Designing a minibinder against a DUF861 protein

The target is a DUF861 domain-containing protein from Actinomycetota.

Target sequence: MSERVEPTITVLSGSTISVPEAVAKPNSIDGQMESVLMAWISPDEAVETGIWECSPGTFIVHRDGYDEIAQILSGSATITGEDGTVVELKVDSTIVTPEGWRGTWVVHEPIRKMFVIRRFK

Starting binder sequence: GAEEVRREYLATYPDELDPDYILAKIYGLQMVLAKKRGDKAAFEEAHEKSAEIPGGHMLYWRVSERFKKLSAEDYEVLIEVAKEVLAELEAR

A model of the two together, with the target as the first chain:
């Protein structure tokens, strides 16, 4: 009964592609606005990739049940982990925030990143 | 038509094992519907509820992209189907 669907590739011009209309970011303490362009979602929905944009301000992150790999395409941020580790992010920074990670992002200027999220069951 | 929209929802990856994931999808669909209708209060209510589910706020972006070509009326059907799926799962 099942028929194989031919896989296709997805191409993303990450630095220039338009993102959807921004909405309020629920984990922000500064009224930040964010947008996510969901460029690809794996058929089992375990992996997703796309582009994220966010206005300046502070938000709190709990990586419950997923990892994130991200690369900063524009803008800058300072990340502080619960353990006190401080990381500065700028264009070309690539960061992995693994499952269980908790911390704070301070976004200094409008930021854009490419992300890959892997979810655990 | 409604039958086609029902099939489109049911063709998504079945992760209906987690009622909270389905509920987050419902809130995401409600956010899209509210935005299509200019109903800011309905949007904010659904958004707030989705944020109470861990990772739930991401479902708005997923469903918005997955069903981007569908009308407001189609979104009403999607929500109805998602609620039926949730009710069925919770009855097990």
């Amino acid at each position: 009964m099942s028929e194989r669907v031919e896989p296709t590739i997805t191409v993303l011009s990450g630095s220039t592609i338009s993102v959807p209309e921004a909405v309020a970011k629920p984990n922000s303490i500064d009224g930040q606005m964010e947008s996510v362009l969901m460029a690809w979602i794996s058929p089992d929905e375990a992996v997703e990739t796309g582009i994220w944009e966010c206005s300046p301000g502070t938000f709190i992150v709990h990586r419950d049940g997923y990892d994130e790999i991200a690369q900063i395409l524009s803008g800058s941020a300072t990340i502080t982990g619960e353990d006190g580790t401080v990381v500065e992010l700028k264009v070309d920074s690539t960061i992995v925030t693994p499952e269980g990670w908790r911390g704070t992002w301070v976004v200094h200027e409008p930021i854009r990143k490419m992300f890959v999220i892997r979810r655990f069951k | 038509g409604a039958e086609e929209v029902r099939r489109e929802y049911l063709a998504t990856y079945p992760d209906e094992l987690d009622p909270d994931y389905i509920l987050a999808k419902i809130y995401g669909l409600q956010m899209v519907l509210a935005k299509k209708r200019g109903d800011k209060a309905a949007f904010e209510e659904a958004h707030e509820k989705s944020a109470e589910i861990p990772g739930g706020h991401m479902l708005y972006w997923r469903v918005s992209e997955r069903f981007k070509k569908l009308s407001a009326e189609d979104y009403e059907v999607l929500i109805e189907v998602a609620k039926e799926v949730l009710a069925e799962l919770e009855a097990r």

All structures and binding effects described here come from computation, not from experiment.

The first round makes the substitution Y13R in a binder loop, where the tyrosine rests against target E45. Predicted affinity is essentially unchanged, so the starting design remains the current lead. Despite its complementary charge, the arginine finds no lasting partner, suggesting that the original contact contributes little.

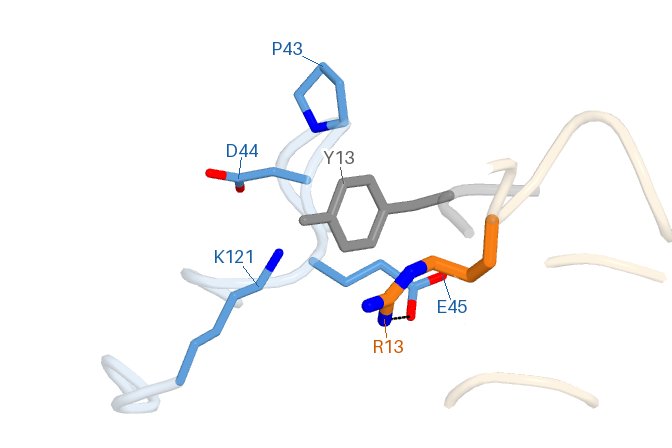
Y13R near target E45, with the old side chain gray, the new one orange and target residues blue. Here and below, any dashes link polar atoms that lie close in one sampled model; the description keeps to bonds found in a majority of the models.

Next comes W61Q in helix 4, where the tryptophan lies across target P20, V23, E34, S35 and V36. This is expected to reduce affinity sharply. The variant cannot be placed reliably on the target, probably because glutamine cannot replace a broad ring on this largely nonpolar patch.

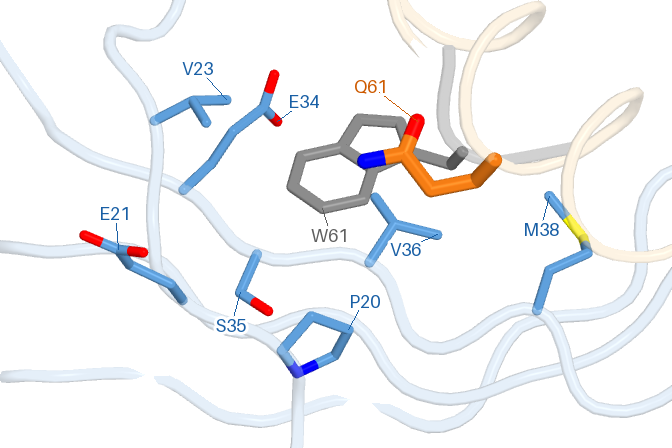
W61Q beside target P20, V23 and V36.

Y60R and W61P together replace that tryptophan and its neighbor, which touches target V23. Predicted affinity is far lower, and again no dependable binding position emerges. Losing the tryptophan could suffice, though proline may also distort the helix.

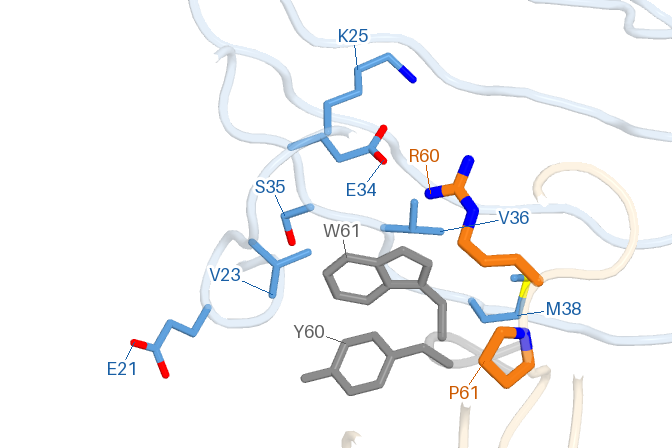
Y60R and W61P overlaid on the earlier pose, near target V23 and V36.

In helix 2, K25I replaces a binder lysine that only grazes target E45. Predicted affinity holds about level, and the substitution is not kept. The isoleucine makes no consistent contact, so this position seems peripheral here.

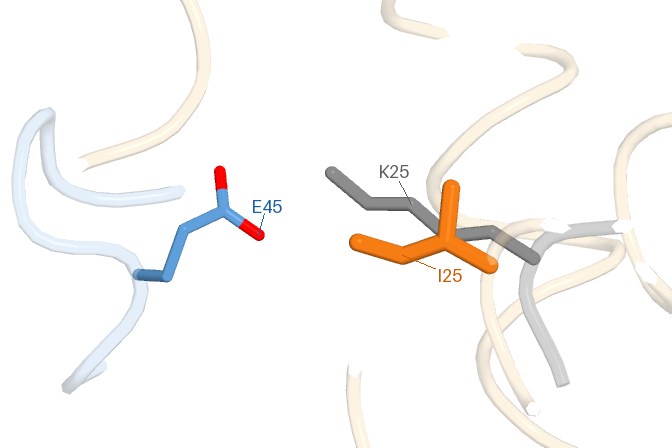
K25I near target E45.

The next round pairs Y21R in helix 2 with E65K in helix 4. The tyrosine hydrogen-bonds to target E45, and the glutamate leans on target M38. The pair is expected to enhance affinity and enters the current lead. R21 only brushes target F120, while K65 lies along target M38, A39 and I41 and hydrogen-bonds to the A39 backbone. Lysine's long stem and terminal amine plausibly suit this strand, but neither substitution is tested alone.

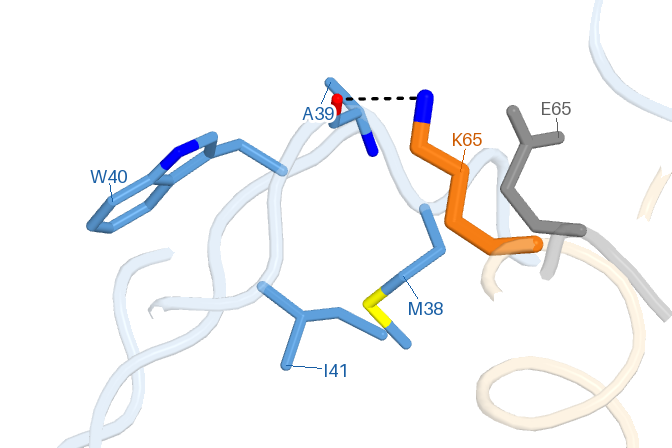
E65K beside target M38, A39 and I41.

A51K changes a helix 3 alanine touching target P26, and R62D accompanies it in helix 4. The arginine contacts target I41, forms salt bridges with target E45 and E48, and hydrogen-bonds to the E45 backbone. Predicted affinity is lower. K51 still touches P26, but D62 retains only nonpolar contacts, and binder R66 also loses its bridge to E45. Putting an acid beside these glutamates is the likelier cause.

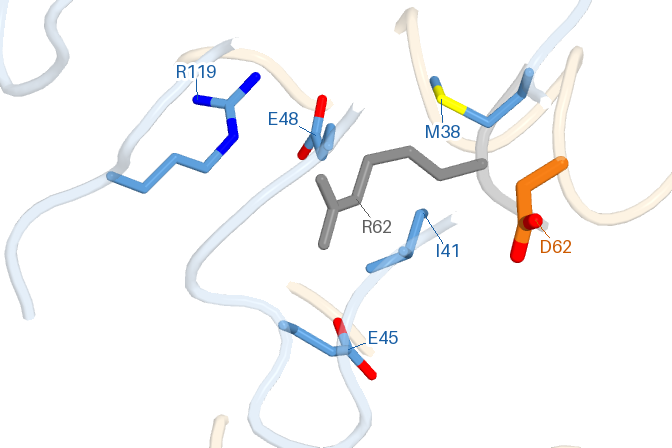
R62D near target I41, E45 and E48.

W61K and K65W exchange the tryptophan on the target's V23 and V36 patch with the lysine along its A39 strand. The swap is expected to reduce affinity. W65 preserves the lysine's contacts and adds target W40, but K61 holds only V36, and binder K35 and H47 lose their bonds to target E21 and A24. A ring at 65 apparently cannot make up for one missing at 61.

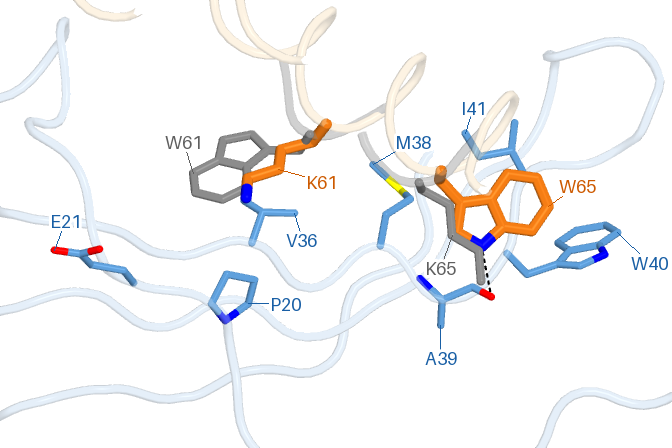
W61K and K65W with target V36, M38, A39 and W40.

A51T alone enlarges the alanine next to target P26. Predicted affinity hardly moves, and the current lead stays. Threonine touches the same proline and seems to add nothing useful.

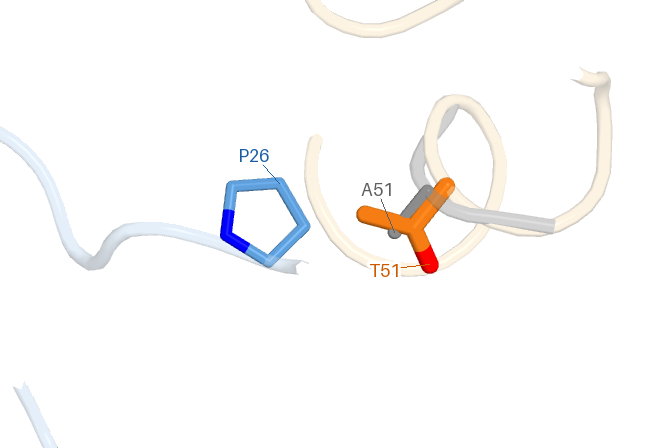
A51T beside target P26.

R62Y removes the arginine that bridges target E45 and E48. Affinity is predicted to fall. Tyrosine touches target I41 and hydrogen-bonds to E45, but cannot form salt bridges, and binder R66 loses its own. This single substitution suggests that a long, positive side chain matters here.

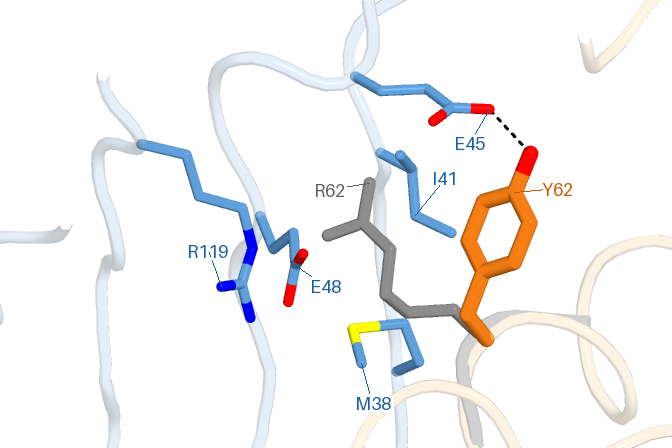
R62Y near target I41, E45 and E48.

M58I and W61T both alter helix 4, replacing a methionine that skims target V36, M38, E48 and R119, and the tryptophan beside it. Predicted affinity drops steeply. Both new residues touch V36, but target P20, V23 and S35 lose their contact with position 61, and the binder's bonds to E21 and A24 disappear. Threonine is probably too small to cover the patch.

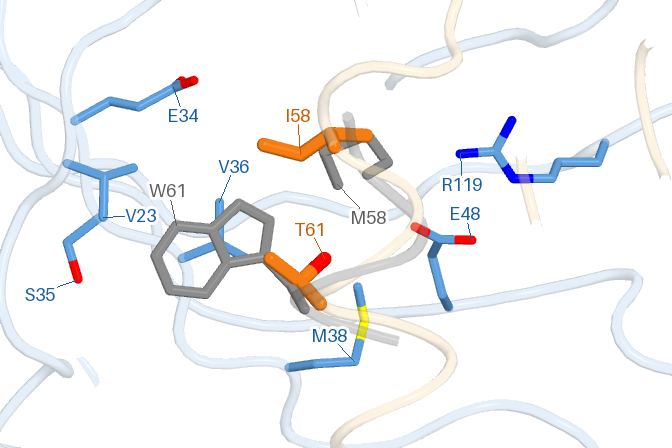
M58I and W61T near target V23, S35 and V36.

In helix 3, H47N replaces a histidine that touches target A24 and hydrogen-bonds to its backbone. This is expected to enhance affinity, and it joins the current lead. Asparagine keeps the hydrogen bond and rests on target P26, while binder P54, M58 and R62 gain contacts with target D64, F115 and M38, respectively. The smaller side chain may let the binder settle more snugly.

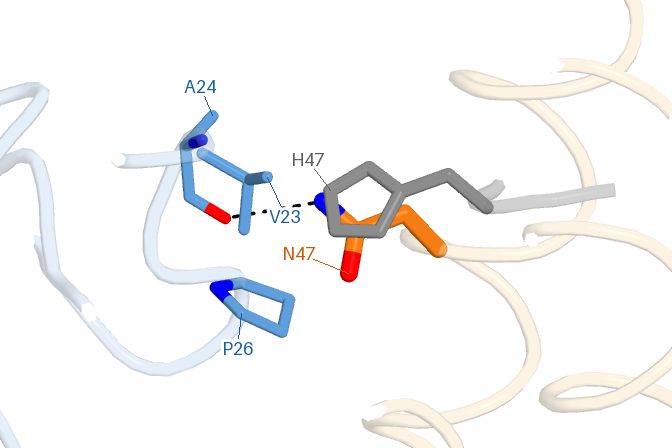
H47N beside target A24 and P26.

K35Y in helix 2 and R62E come next. The lysine forms a salt bridge with target E21, as the arginine does with E45 and E48. Predicted affinity is much lower. The binder shifts, and neither new residue keeps a stable contact. Lost salt bridges and repulsion between acids are plausible causes, though each substitution's share is unknown.

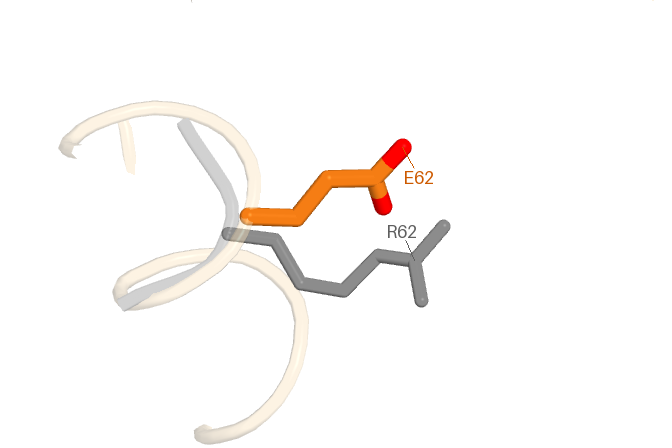
R62E, with the old binder overlaid on the new pose and no target residue close enough to draw.

M58Q and W61D put polar groups where methionine now touches target V36 and F115 and tryptophan covers the V23 and V36 patch. A large loss of affinity is expected. Q58 hydrogen-bonds to target Y66 and R119, but D61 reaches only V36. The new bonds apparently cannot repay the lost nonpolar cover.

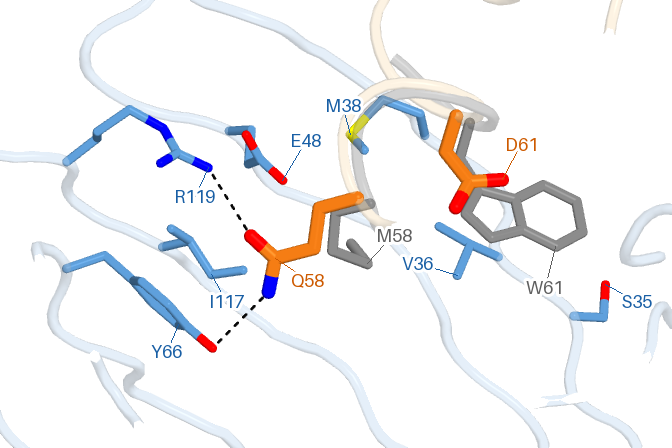
M58Q and W61D with target V36, Y66 and R119.

D15K changes a loop aspartate just within reach of target K121. With it, R66W replaces a helix 4 arginine that touches target I41, bonds to the S42 backbone and bridges to E45. Predicted affinity is lower. K15 finds no partner, and W66 keeps only I41. The missing polar bonds may contribute, as may a poor fit of the bulky ring.

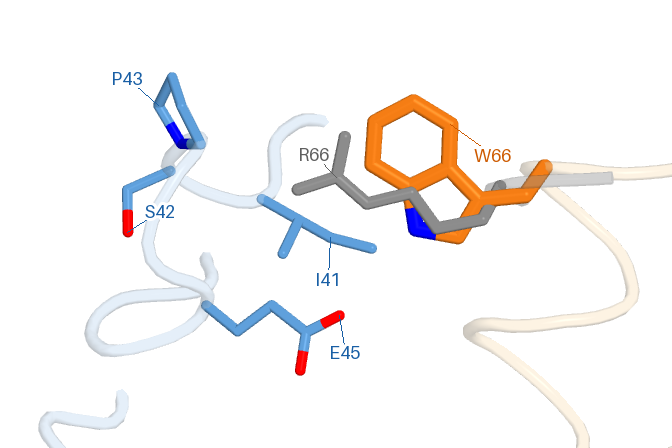
R66W near target I41, S42 and E45.

D15E lengthens the same aspartate near target K121, while R62Y again removes the arginine serving E45 and E48. Together they are expected to reduce affinity. E15 makes no lasting contact, and Y62 lies against target I41 and E45 without salt bridges. The result matches R62Y alone, which probably explains it.

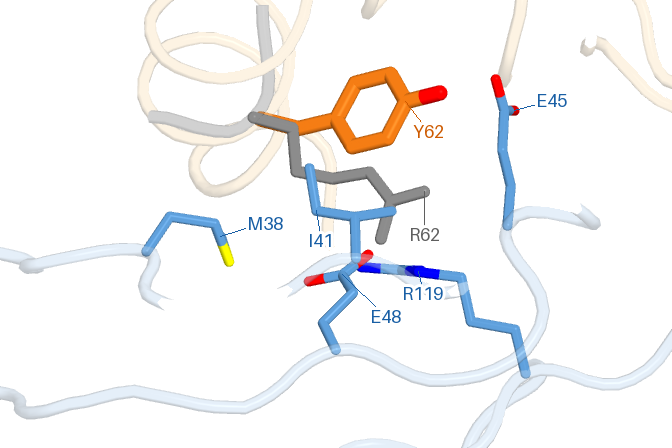
R62Y with target M38, I41, E45 and E48.

R21L and R66K replace an arginine now hydrogen-bonded to the target's F120 backbone and the one linked to I41, S42 and E45. Predicted affinity is about the same, and neither is kept. L21 merely grazes target R119, and K66 grazes I41. Binder K25 gains a bridge to E45, and binder G55 a backbone hydrogen bond to R119. These may compensate, so neither arginine looks indispensable.

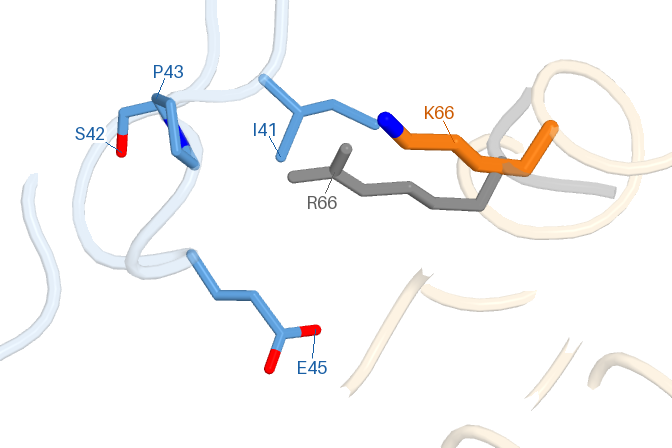
R66K near target I41, S42 and E45.

T12I in helix 1 replaces a threonine that faintly touches target E45, and A51G trims the alanine against target P26. Predicted affinity is higher, and both pass into the current lead. I12 now rests against E45, while G51 nearly loses contact with P26. These small changes do not clearly explain the gain or show which substitution supplies it.

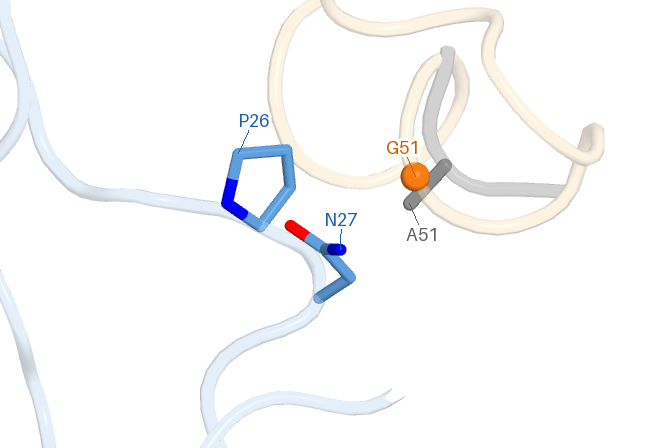
A51G near target P26 and N27.

P54Y replaces a loop proline nestled against target H62 and D64, and Y60T shortens a tyrosine now only brushing target V23. The pair is expected to reduce affinity greatly. No reliable pose is found, so the cause is uncertain. The proline may shape the loop before helix 4, or Y60 may support the binder's own fold.

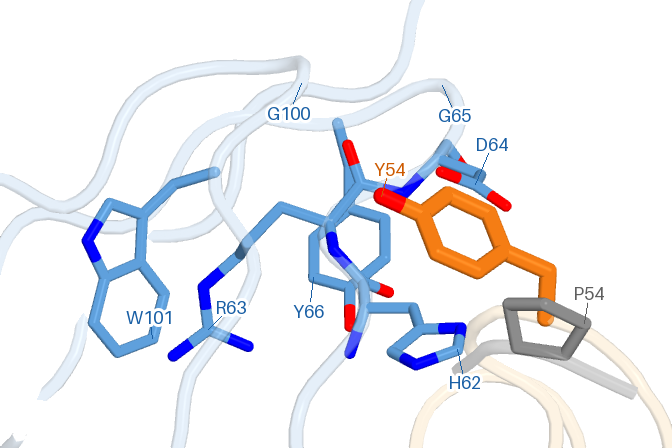
P54Y overlaid on the earlier pose, near target H62 and D64.

The best design overall carries T12I, Y21R, H47N, A51G and E65K. Its predicted affinity is far higher than that of the starting design, and its interface is modelled with confidence.

Final binder sequence: GAEEVRREYLAIYPDELDPDRILAKIYGLQMVLAKKRGDKAAFEEANEKSGEIPGGHMLYWRVSKRFKKLSAEDYEVLIEVAKEVLAELEAR

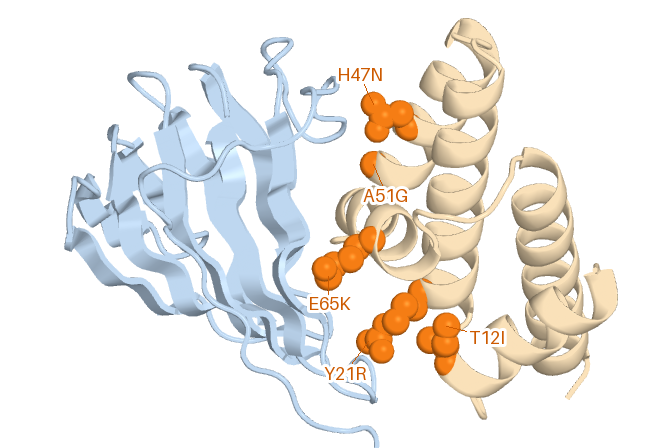
The final complex, with the target pale blue, the binder pale orange and side chains that differ from the start as orange spheres.

The predictions favor a binder anchored by helix 4. Position 61 wants a large aromatic ring, here tryptophan, over target P20, V23, S35 and V36, with M58 adding nonpolar contact alongside. Position 62 wants arginine, whose stem lies against target M38 and I41 while its charge meets E45 and E48. A compact hydrogen-bond donor, asparagine, suits position 47 beside the target's A24 backbone. Lysine at 65 along the target's A39 strand, isoleucine at 12 and glycine at 51 are also favored, though each arrives as part of a pair.

The predictions argue against smaller, polar or charged replacements for W61, and against acids or tyrosine at 62. Keeping binder K35, P54 and Y60 and avoiding a bulky ring at 66 is prudent, although that evidence comes only from paired substitutions. Binder positions 13, 21 and 25 appear more forgiving.